A nanobody against a CAAX-type protease from Sphaerotilus, one round at a time

The surface this nanobody covers is mostly helical and mostly greasy. Leucines, alanines and tryptophans make up much of it, a few polar side chains (histidine, asparagine, glutamate) sit in a pocket-like patch among them, and the two ends of the protein chain lie along one side. The target is the JDVT-CTERM system CAAX-type protease from Sphaerotilus, and the sequence used here may be only one domain of it. Every structure and every outcome below comes from computation; nothing was measured at the bench.

Target sequence: MSSDAWWTTVQLLVIAPVLEEILWRAGLHETLLQRSQWPAARINLAVAFTFALAHGLRTPGSLWAWLTLLPAGYIGLLYQRRRQLLPCIVAHAAMNALWLGVTPSFP

Starting nanobody: QVQLQESGGGLVQAGGSLRLSCAASGSLSMFARLGWYRQAPGKQRELVAVIRLDDTRYADSVKGRFTISRDNAKNTVYLQMDSLRPEDTAVYYCNALKVDLGYSEYWGQGTQVTVSS

Structure prediction before any mutation:
């Protein structure tokens, strides 16, 4: 495996999941759970929507971008149940590994 | 927001060479797949070359003549085009695919390559 492929793999499976879960779960999600009067389900939907917005709306015309709501929402439910970052990071990395594995080499 | 900008297109005589560059505004290591597509007048856009991790693949029409490469330090993807033919005349587009809980696809604006006989 080349060093470029190695660094791409580390970015997708370690760095991005760690940094993004810190930002979205420990930052935004936890703050809303502690300071908002909203029901927990609405908080989860709002947080999942911000993730989808940050990653999906930059590629207009793609319905696939909106499907990120599903995994983001699942990880948010996991966070609300456990209030721990590590399971969320692991779930995020596992999902990225799955998407990397099914990414076609040739469309 | 990631932006891709192609450069290096132009007019070249048949048999000549041209190197296209695609500069990304962010790190190339964030992309699972990087590639070049082209669209000739009156034809559908077609894949030219793709690099996914260490795997490269080429359209049959360009195998042996074109080479895709990447330079992560410069955040740039290259397409070296050798032994150019008039049939290679097209607008060439850079394409990148990001994986993060799903797929995000990014396109450049395109650069014109014209091969005269």
């Amino acid at each position: 495996m080349s060093s470029d492929a190695w660094w791409t793999t580390v970015q997708l499976l370690v760095i991005a999941p760690v940094l993004e879960e810190i930002l979205w779960r420990a930052g935004l999600h936890e703050t809303l759970l502690q300071r908002s009067q909203w029901p927990a389900a609405r908080i989860n939907l709002a947080v999942a929507f911000t993730f989808a917005l940050a990653h999906g709306l930059r590629t207009p015309g793609s319905l696939w971008a909106w499907l990120t709501l599903l995994p983001a929402g699942y990880i948010g439910l996991l966070y609300q149940r456990r209030r721990q970052l590590l399971p969320c990071i692991v779930a995020h990395a596992a999902m990225n590994a799955l998407w990397l594995g099914v990414t076609p080499s040739f469309p | 927001q990631v932006q891709l900008q192609e450069s290096g297109g132009g007019l070249v005589q048949a048999g000549g060479s041209l190197r296209l560059s695609c500069a990304a505004s962010g790190s190339l290591s964030m992309f699972a797949r990087l590639g070049w597509y082209r669209q000739a007048p009156g034809k559908q856009r077609e894949l030219v070359a793709v690099i996914r991790l260490d795997d490269t693949r080429y359209a049959d029409s360009v195998k042996g003549r074109f080479t895709i490469s990447r330079d992560n330090a410069k955040n740039t993807v290259y397409l070296q085009m050798d032994s150019l033919r008039p049939e290679d005349t097209a607008v060439y587009y850079c394409n990148a695919l990001k994986v993060d809980l799903g797929y995000s696809e990014y396109w450049g604006q395109g650069t014109q390559v014209t091969v005269s006989s």

Residues are counted straight along each chain, so the nanobody numbers don't follow the usual antibody schemes.

In the starting model, the binder's third loop (CDR3) does much of the work. Its L101 sits among the target's F51, P71, I75, H92 and M95, and its neighbor D100 hydrogen-bonds to H55, H92 and N96. The second loop (CDR2) covers the chain ends: R52 reaches the L100 to S105 stretch, L53 rests on A5, T8 and L100, and D54 holds S2. Each round makes one or two swaps in the running best, and a swap is kept only if the prediction improves.

The first round is D54W/D100N. D54, in CDR2, packs against the target's M1 and S2 and hydrogen-bonds to S2. D100, in CDR3, bonds to H55, H92 and N96 but sits near E20, another negative charge. The modeled complex suggests that D54W/D100N, versus the running best, loosens binding to the target. W54 keeps only M1, while N100 now bonds to E20, H92 and N96. Losing the polar hold on S2 may be the cost, though the pair can't be separated here. The start remains the running best.

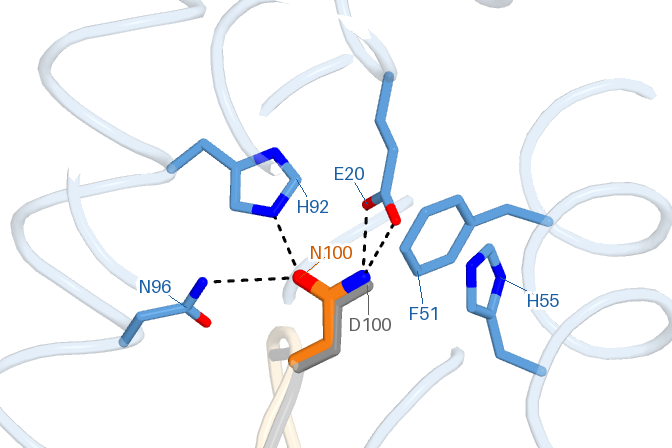
Close-up of D100N, with the old side chain in gray, the new one in orange and the target's E20, F51, H55, H92 and N96 in blue. Throughout, dashed lines are the polar contacts of just the one model drawn; the description keeps to bonds found in a majority of the models.

Next is A32P, in the first loop (CDR1). A32 is a small side chain that only grazes the target's L12 and L100. Basically, A32P pushes predicted binding upward. P32 packs against both leucines, and nearby M30 now rests on Q11, L12 and A16. A likely reason is that proline offers more nonpolar surface than alanine to a greasy spot. P32 is carried forward.

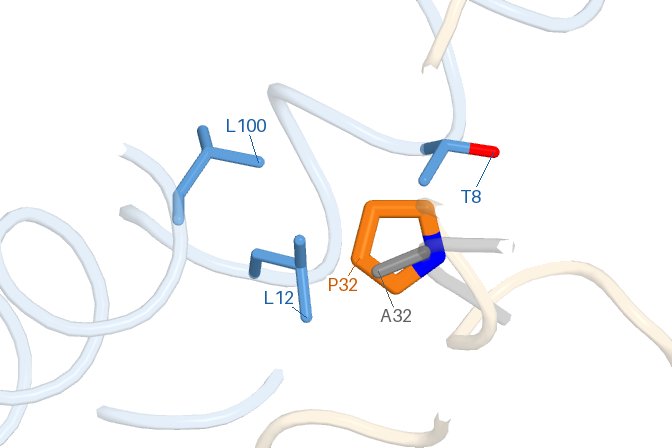
Close-up of A32P, with the target's T8, L12 and L100 drawn.

D54 comes up again, alone this time, as D54Y. The aspartate still holds S2 through hydrogen bonds and touches M1. D54Y is worth a look, because it impairs predicted binding to the target. Y54 packs on M1 and A5 and bonds to T9, but the contacts with S2 are gone, and R52 loses its bonds to L100 and T103. Here, too, a bulky aromatic seems a poor trade for a small, charged side chain that can hold S2. D54 stays.

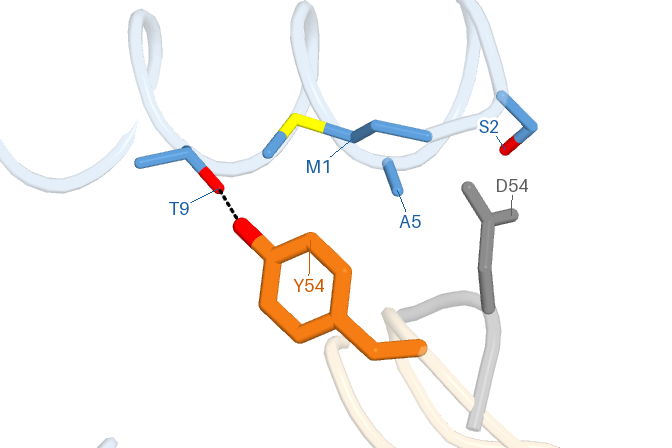
Close-up of D54Y, with the target's M1, S2, A5 and T9 drawn.

The following round goes to the center of CDR3 with L101R. L101 is surrounded by the target's F51, P71, A72, I75, H92 and M95, and its backbone bonds to N96 and W99. The modeled complex suggests that L101R, versus the running best, loosens binding to the target by a wide margin. The model doesn't settle on a reliable placement for the variant, so there are no new contacts to read. A long, charged side chain is probably a bad fit for such a nonpolar setting. L101 stays.

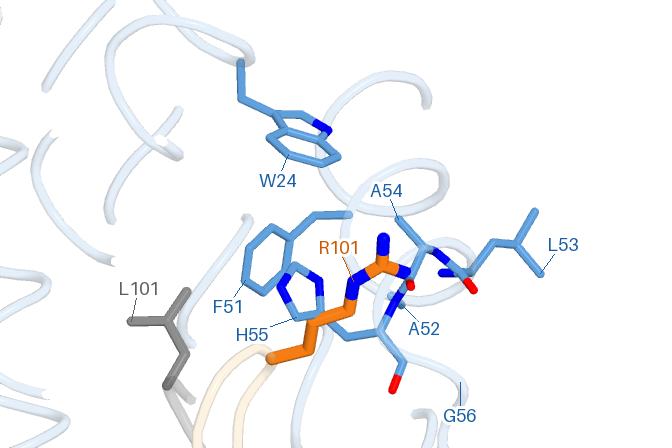
Close-up of L101R laid onto the earlier design's pose, with the target's W24, F51, A52, L53, A54, H55 and G56 drawn.

The same leucine then becomes an acid, L101E, with the same surroundings at stake. Basically, L101E pushes predicted binding downward. The drop is clear, though not as severe as with arginine. E101 still touches F51, P71 and H92, bonds to H92 and to the backbone of A72, and keeps its own backbone bonds. It gives up I75 and M95, however, and brings a negative charge close to the target's E21. That repulsion, plus the lost greasy contact, may explain the result. L101 stays.

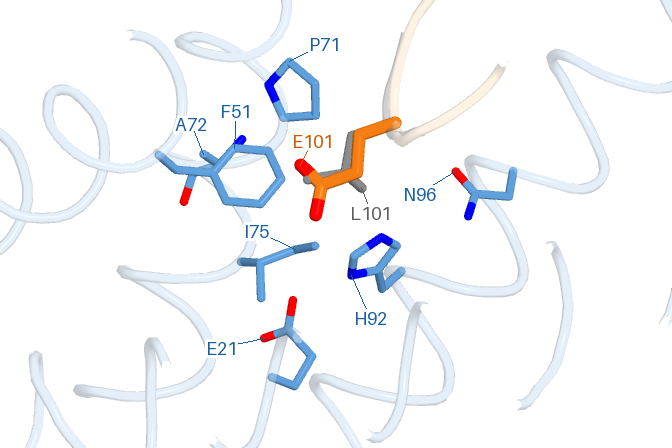
Close-up of L101E, with the target's E21, F51, P71, A72, I75, H92 and N96 drawn.

Back in CDR1, the round is P32L. P32 packs on the target's L12 and L100. P32L is worth a look, because it doesn't move predicted binding to the target. L32 keeps both leucines and adds T103, but M30 lets go of Q11, L12 and A16. The gain and the loss may roughly cancel, with one nonpolar side chain standing in for another. P32 stays in the running best.

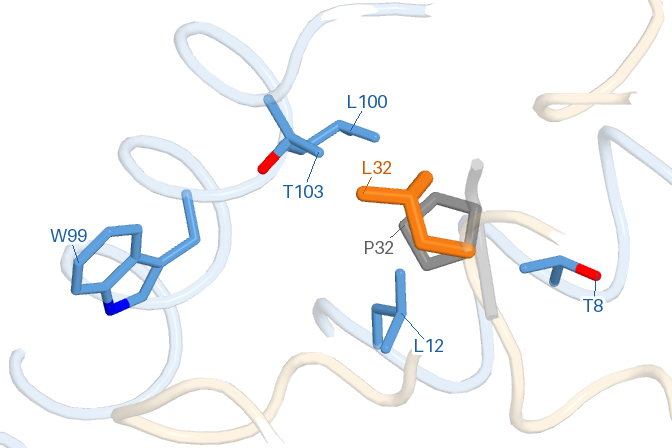
Close-up of P32L, with the target's T8, L12, W99, L100 and T103 drawn.

E105L takes on a residue near the end of CDR3. E105 has only a glancing contact with the target's R58. The modeled complex suggests that E105L, versus the running best, loosens binding to the target severely. L105 has no lasting contact of its own, and elsewhere M30 loses L12 and A16 while R52 loses its bond to T103. Removing a negative charge near an arginine could hurt, but so slight a contact hardly accounts for so large a drop. E105 stays.

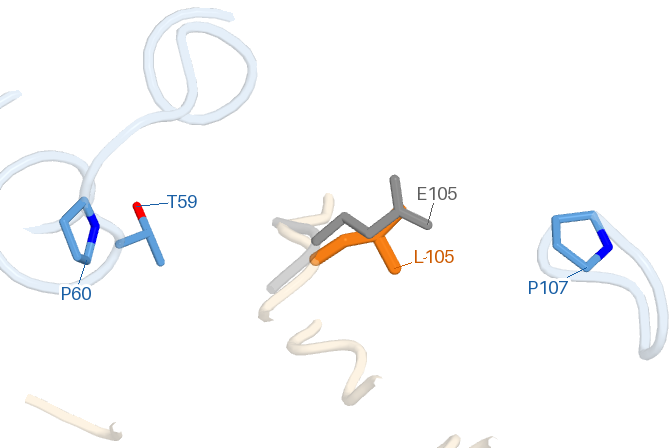
Close-up of E105L, with the target's T59, P60 and P107 drawn.

G102L follows, beside L101 in CDR3. Glycine has no side chain, and G102 just brushes the target's W99. Basically, G102L pushes predicted binding upward. L102 packs on W64, L67, T68 and W99, and R33 and Y37 each pick up a bond to the backbone of P107, while D100 loses its bond to N96. The likely reason is simple: a greasy side chain now covers a greasy patch that glycine left bare. L102 is carried forward.

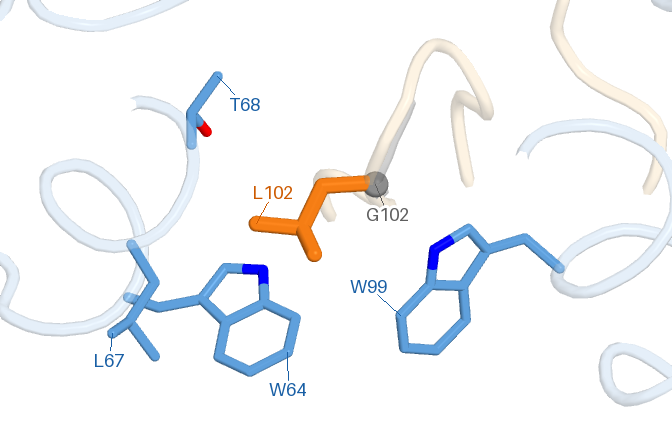
Close-up of G102L, with the target's W64, L67, T68 and W99 drawn.

Two central residues change together in R52F/L101T. R52 bonds to T103 and to the backbone of L100, and packs on P104. L101 fills its nonpolar site around F51, I75 and M95. R52F/L101T is worth a look, because it greatly impairs predicted binding to the target. Neither new side chain has a trustworthy placement in the model. The smaller, more polar threonine may fill the L101 site poorly, and phenylalanine can't replace arginine's hydrogen bonds, but the round can't divide the blame. Both swaps are dropped.

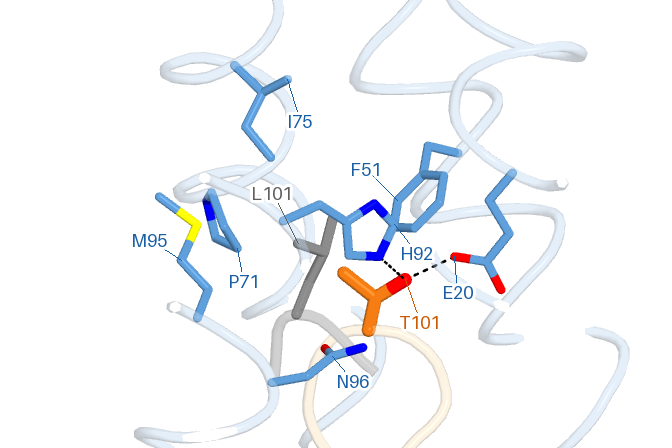
Close-up of L101T, with the target's E20, F51, P71, I75, H92, M95 and N96 drawn.

Another pair is L53F/L102D. L53, in CDR2, packs on the target's A5, T8 and L100, and L102 covers W64, L67, T68 and W99. The modeled complex suggests that L53F/L102D, versus the running best, loosens binding to the target by a large amount. F53 touches the same three residues as before, whereas D102 keeps only a hydrogen bond to T68. An acid among nonpolar residues looks like the likelier culprit, though L53F isn't cleared. The running best keeps L53 and L102.

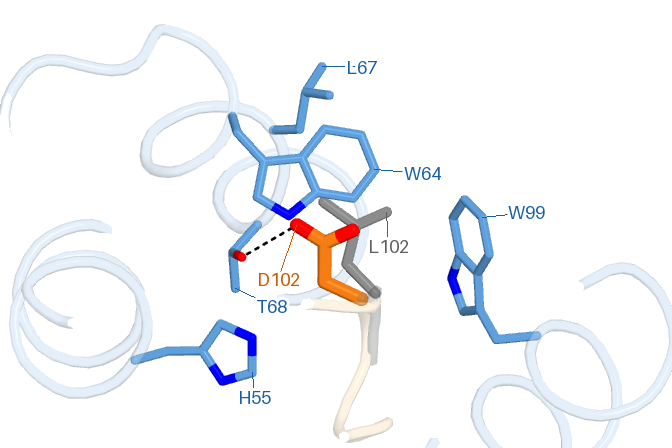
Close-up of L102D, with the target's H55, W64, L67, T68 and W99 drawn.

V99M swaps one nonpolar CDR3 residue for a longer one. V99 packs on the target's L12, N96 and W99. Basically, V99M pushes predicted binding downward. M99 keeps W99 and gains T103, but leaves L12 and N96. R33 and Y37 also lose bonds to the backbone at F106 and P107, even as other binder residues gain contact with F106. Methionine's extra length may not suit this compact spot. V99 stays.

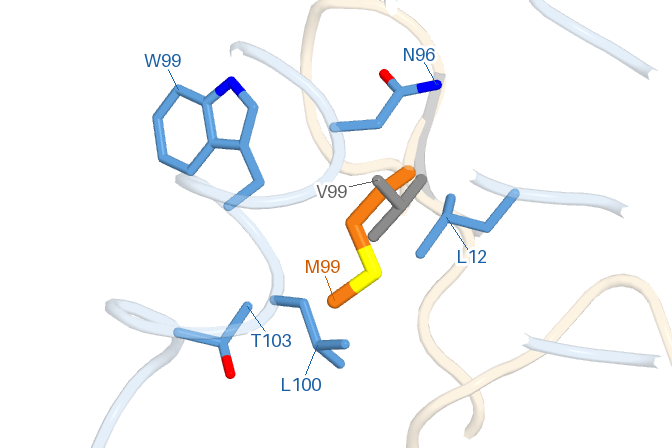
Close-up of V99M, with the target's L12, N96, W99, L100 and T103 drawn.

R52 gets a round to itself with R52I. The arginine's bonds to T103 and to the backbone of L100 are at stake, along with its packing on P104. R52I is worth a look, because it strongly impairs predicted binding to the target. I52 only skims L100, and the whole binder shifts in the model. M30 lets go of L12 and A16 as well. Isoleucine's side chain can't form hydrogen bonds, which probably matters here. R52 stays.

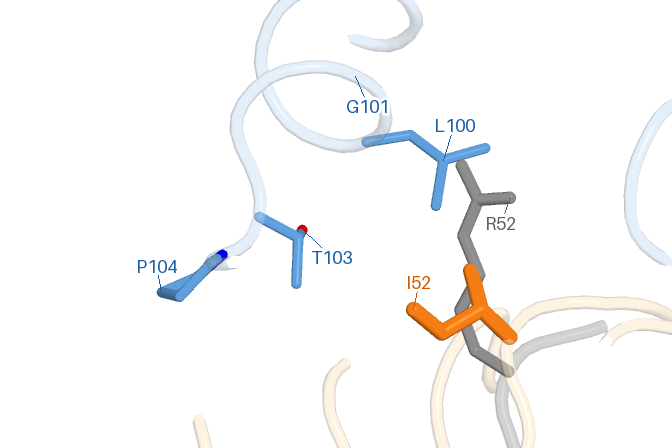
Close-up of R52I, with the target's L100, G101, T103 and P104 drawn.

S29T/Y106D pairs a CDR1 swap with one at the far end of CDR3. S29 lightly touches the target's T8 and Q11, and Y106 lightly touches H55. The modeled complex suggests that S29T/Y106D, versus the running best, loosens binding to the target. T29 actually gains contact, packing on W7 and bonding to T8 through its backbone, while D106 has no lasting contact and V99 loses L12. The tyrosine's replacement may be the problem, but the contacts leave that open. Both original residues stay.

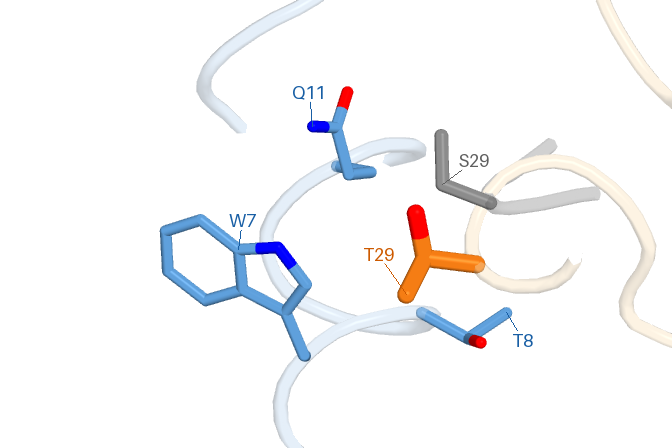
Close-up of S29T, with the target's W7, T8 and Q11 drawn.

V99I/L102M makes two gentle changes in CDR3, nonpolar for nonpolar. V99 packs on L12, N96 and W99; L102 packs on W64, L67, T68 and W99. Basically, V99I/L102M pushes predicted binding nowhere. I99 keeps its partners and adds L100, and M102 keeps its partners and adds P71. R33 and Y37 lose bonds to the target's tail, which may offset those gains. Similar size and greasiness seem to be enough at these two spots. V99 and L102 stay in the running best.

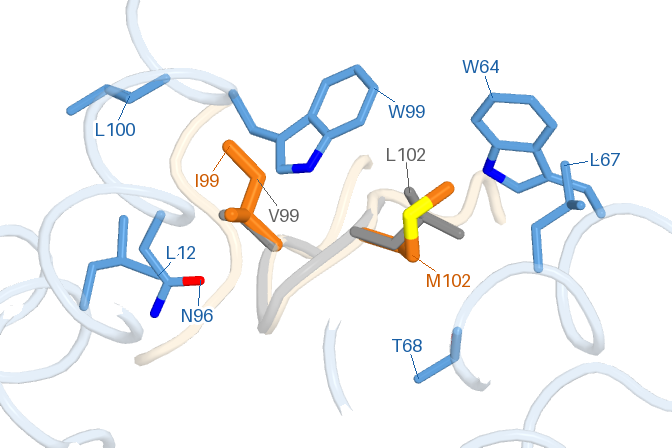
Close-up of L102M and V99I, with the target's L12, W64, L67, T68, N96, W99 and L100 drawn.

S29I/R52Y returns to both CDR1 and CDR2. S29 has its light touch on T8 and Q11, and R52 its bonds to T103 and to the backbone of L100. S29I/R52Y is worth a look, because it doesn't move predicted binding to the target. I29 packs on W7 and T8. Y52 still bonds to the backbone of L100 and packs on L100 and P104, but drops T103, and M30 loses its contacts. A side chain that can still hydrogen-bond may be what makes Y52 tolerable. S29 and R52 stay.

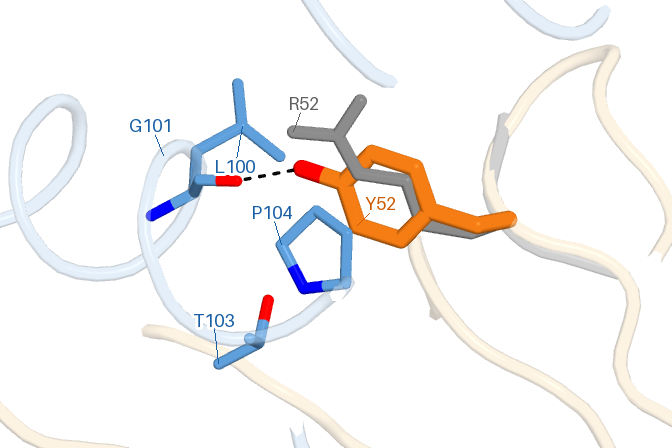
Close-up of R52Y, with the target's L100, G101, T103 and P104 drawn.

D100I/S104Q changes two polar CDR3 residues. D100 bonds to the target's H55 and H92, with E20 close by, and S104 only grazes H55. The modeled complex suggests that D100I/S104Q, versus the running best, loosens binding to the target drastically. I100 packs on F51 and H55 but can't hydrogen-bond to the histidines, and Q104 moves onto A65. Losing those polar contacts is a plausible cause, though the longer side chain at 104 may share it. D100 and S104 stay.

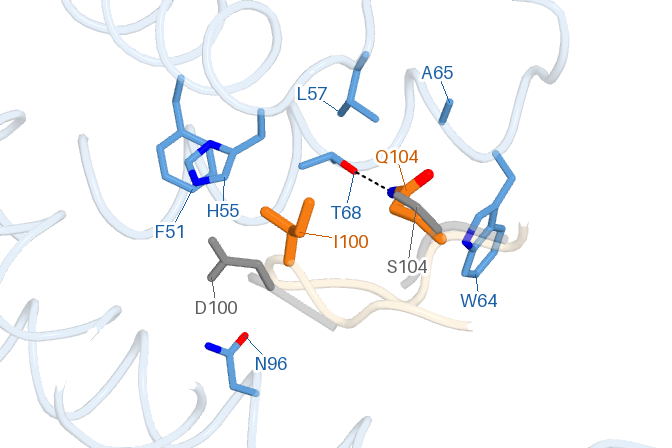
Close-up of D100I and S104Q, with the target's F51, H55, L57, W64, A65, T68 and N96 drawn.

D100N returns, now in S29A/D100N. The starting contacts are the same: D100 on H55 and H92 near E20, S29 barely on T8 and Q11. Basically, S29A/D100N pushes predicted binding nowhere. N100 bonds to E20, H92 and N96, and A29 packs on Q11 with a backbone bond to T8. Asparagine removes the clash of charges yet brings no predicted gain, perhaps because the bond to H55 is lost. It also makes D54W the likelier weak point of the first round. S29 and D100 stay.

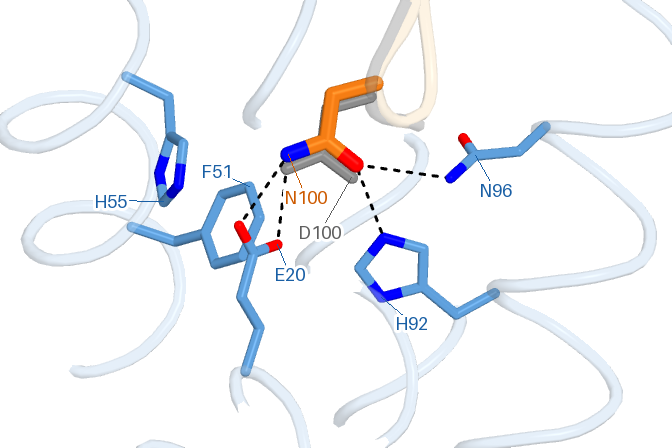
Close-up of D100N, with the target's E20, F51, H55, H92 and N96 drawn.

R52H/S104N swaps the CDR2 arginine for histidine and the CDR3 serine for asparagine. R52 bonds to T103 and to the backbone of L100 and packs on P104; S104 just grazes H55. R52H/S104N is worth a look, because it improves predicted binding to the target. H52 keeps both hydrogen bonds and packs on L100, T103 and P104, while N104 lightly touches H55, T59 and W64. A ring that is both aromatic and polar may suit this mixed spot, but the share due to each swap is unknown. Both are carried forward.

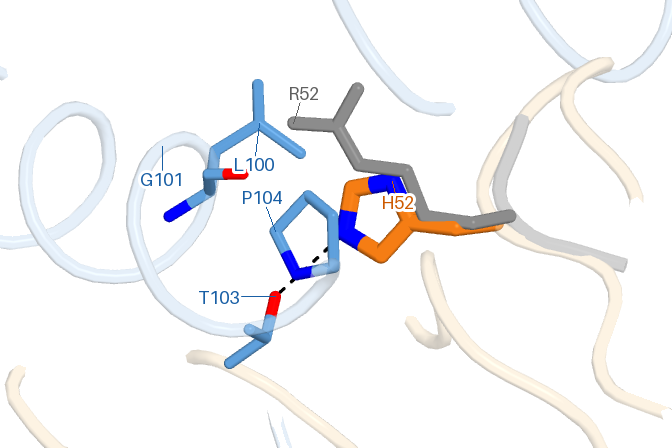
Close-up of R52H, with the target's L100, G101, T103 and P104 drawn.

The overall best design is therefore the start plus A32P, G102L, R52H and S104N, and its predicted binding is far stronger than the start's.

Best design: QVQLQESGGGLVQAGGSLRLSCAASGSLSMFPRLGWYRQAPGKQRELVAVIHLDDTRYADSVKGRFTISRDNAKNTVYLQMDSLRPEDTAVYYCNALKVDLLYNEYWGQGTQVTVSS

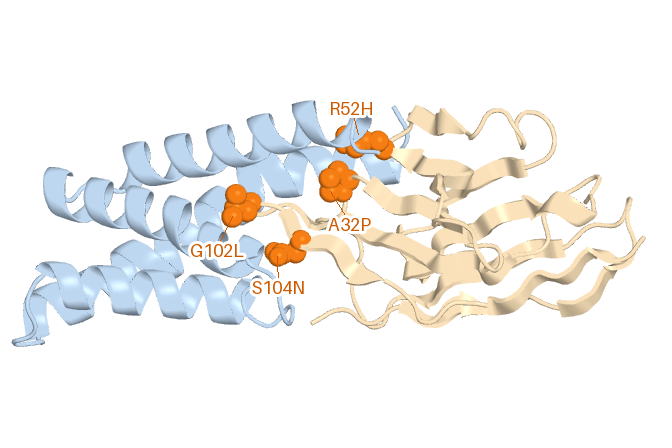
The whole final complex, with the target in pale blue, the binder in pale orange and the side chains that differ from the start as orange spheres.

So what does this target want from a binder? The predictions favor a greasy CDR3 core first. Position 101 needs a leucine-like side chain among F51, I75 and M95: both charged swaps tried there alone did worse, and threonine failed in a pair. Position 102 wants a nonpolar side chain over W64, L67 and W99, where leucine beat glycine and methionine, paired with V99I, held level. Position 99 suits valine, and probably isoleucine, better than methionine.

Around that core, the predictions favor polar side chains in particular places. Position 100 should be able to hydrogen-bond near H55 and H92; aspartate works, asparagine looks tolerable, and isoleucine appeared only in a pair that failed. Position 54 favors a small acid holding S2, not a large aromatic. Position 52 should reach L100 and T103 with a side chain that can both hydrogen-bond and pack. Histidine is in the best design, tyrosine passed in a pair, and isoleucine did badly on its own.

At the CDR1 edge, position 32 favors a nonpolar side chain against L12 and L100, with proline and leucine about equal. R33, never varied, bonds to the backbone of the target's tail in the final model and seems sensible to keep. E105 is also best left alone, even though its contacts don't show why. Changes at 29 were tried only alongside others, so they teach little.

The things to avoid are charge in the greasy core, bulk at 54 and purely greasy side chains at 52. All of this is what the predictions favor, and whether any of these designs really binds is still unknown.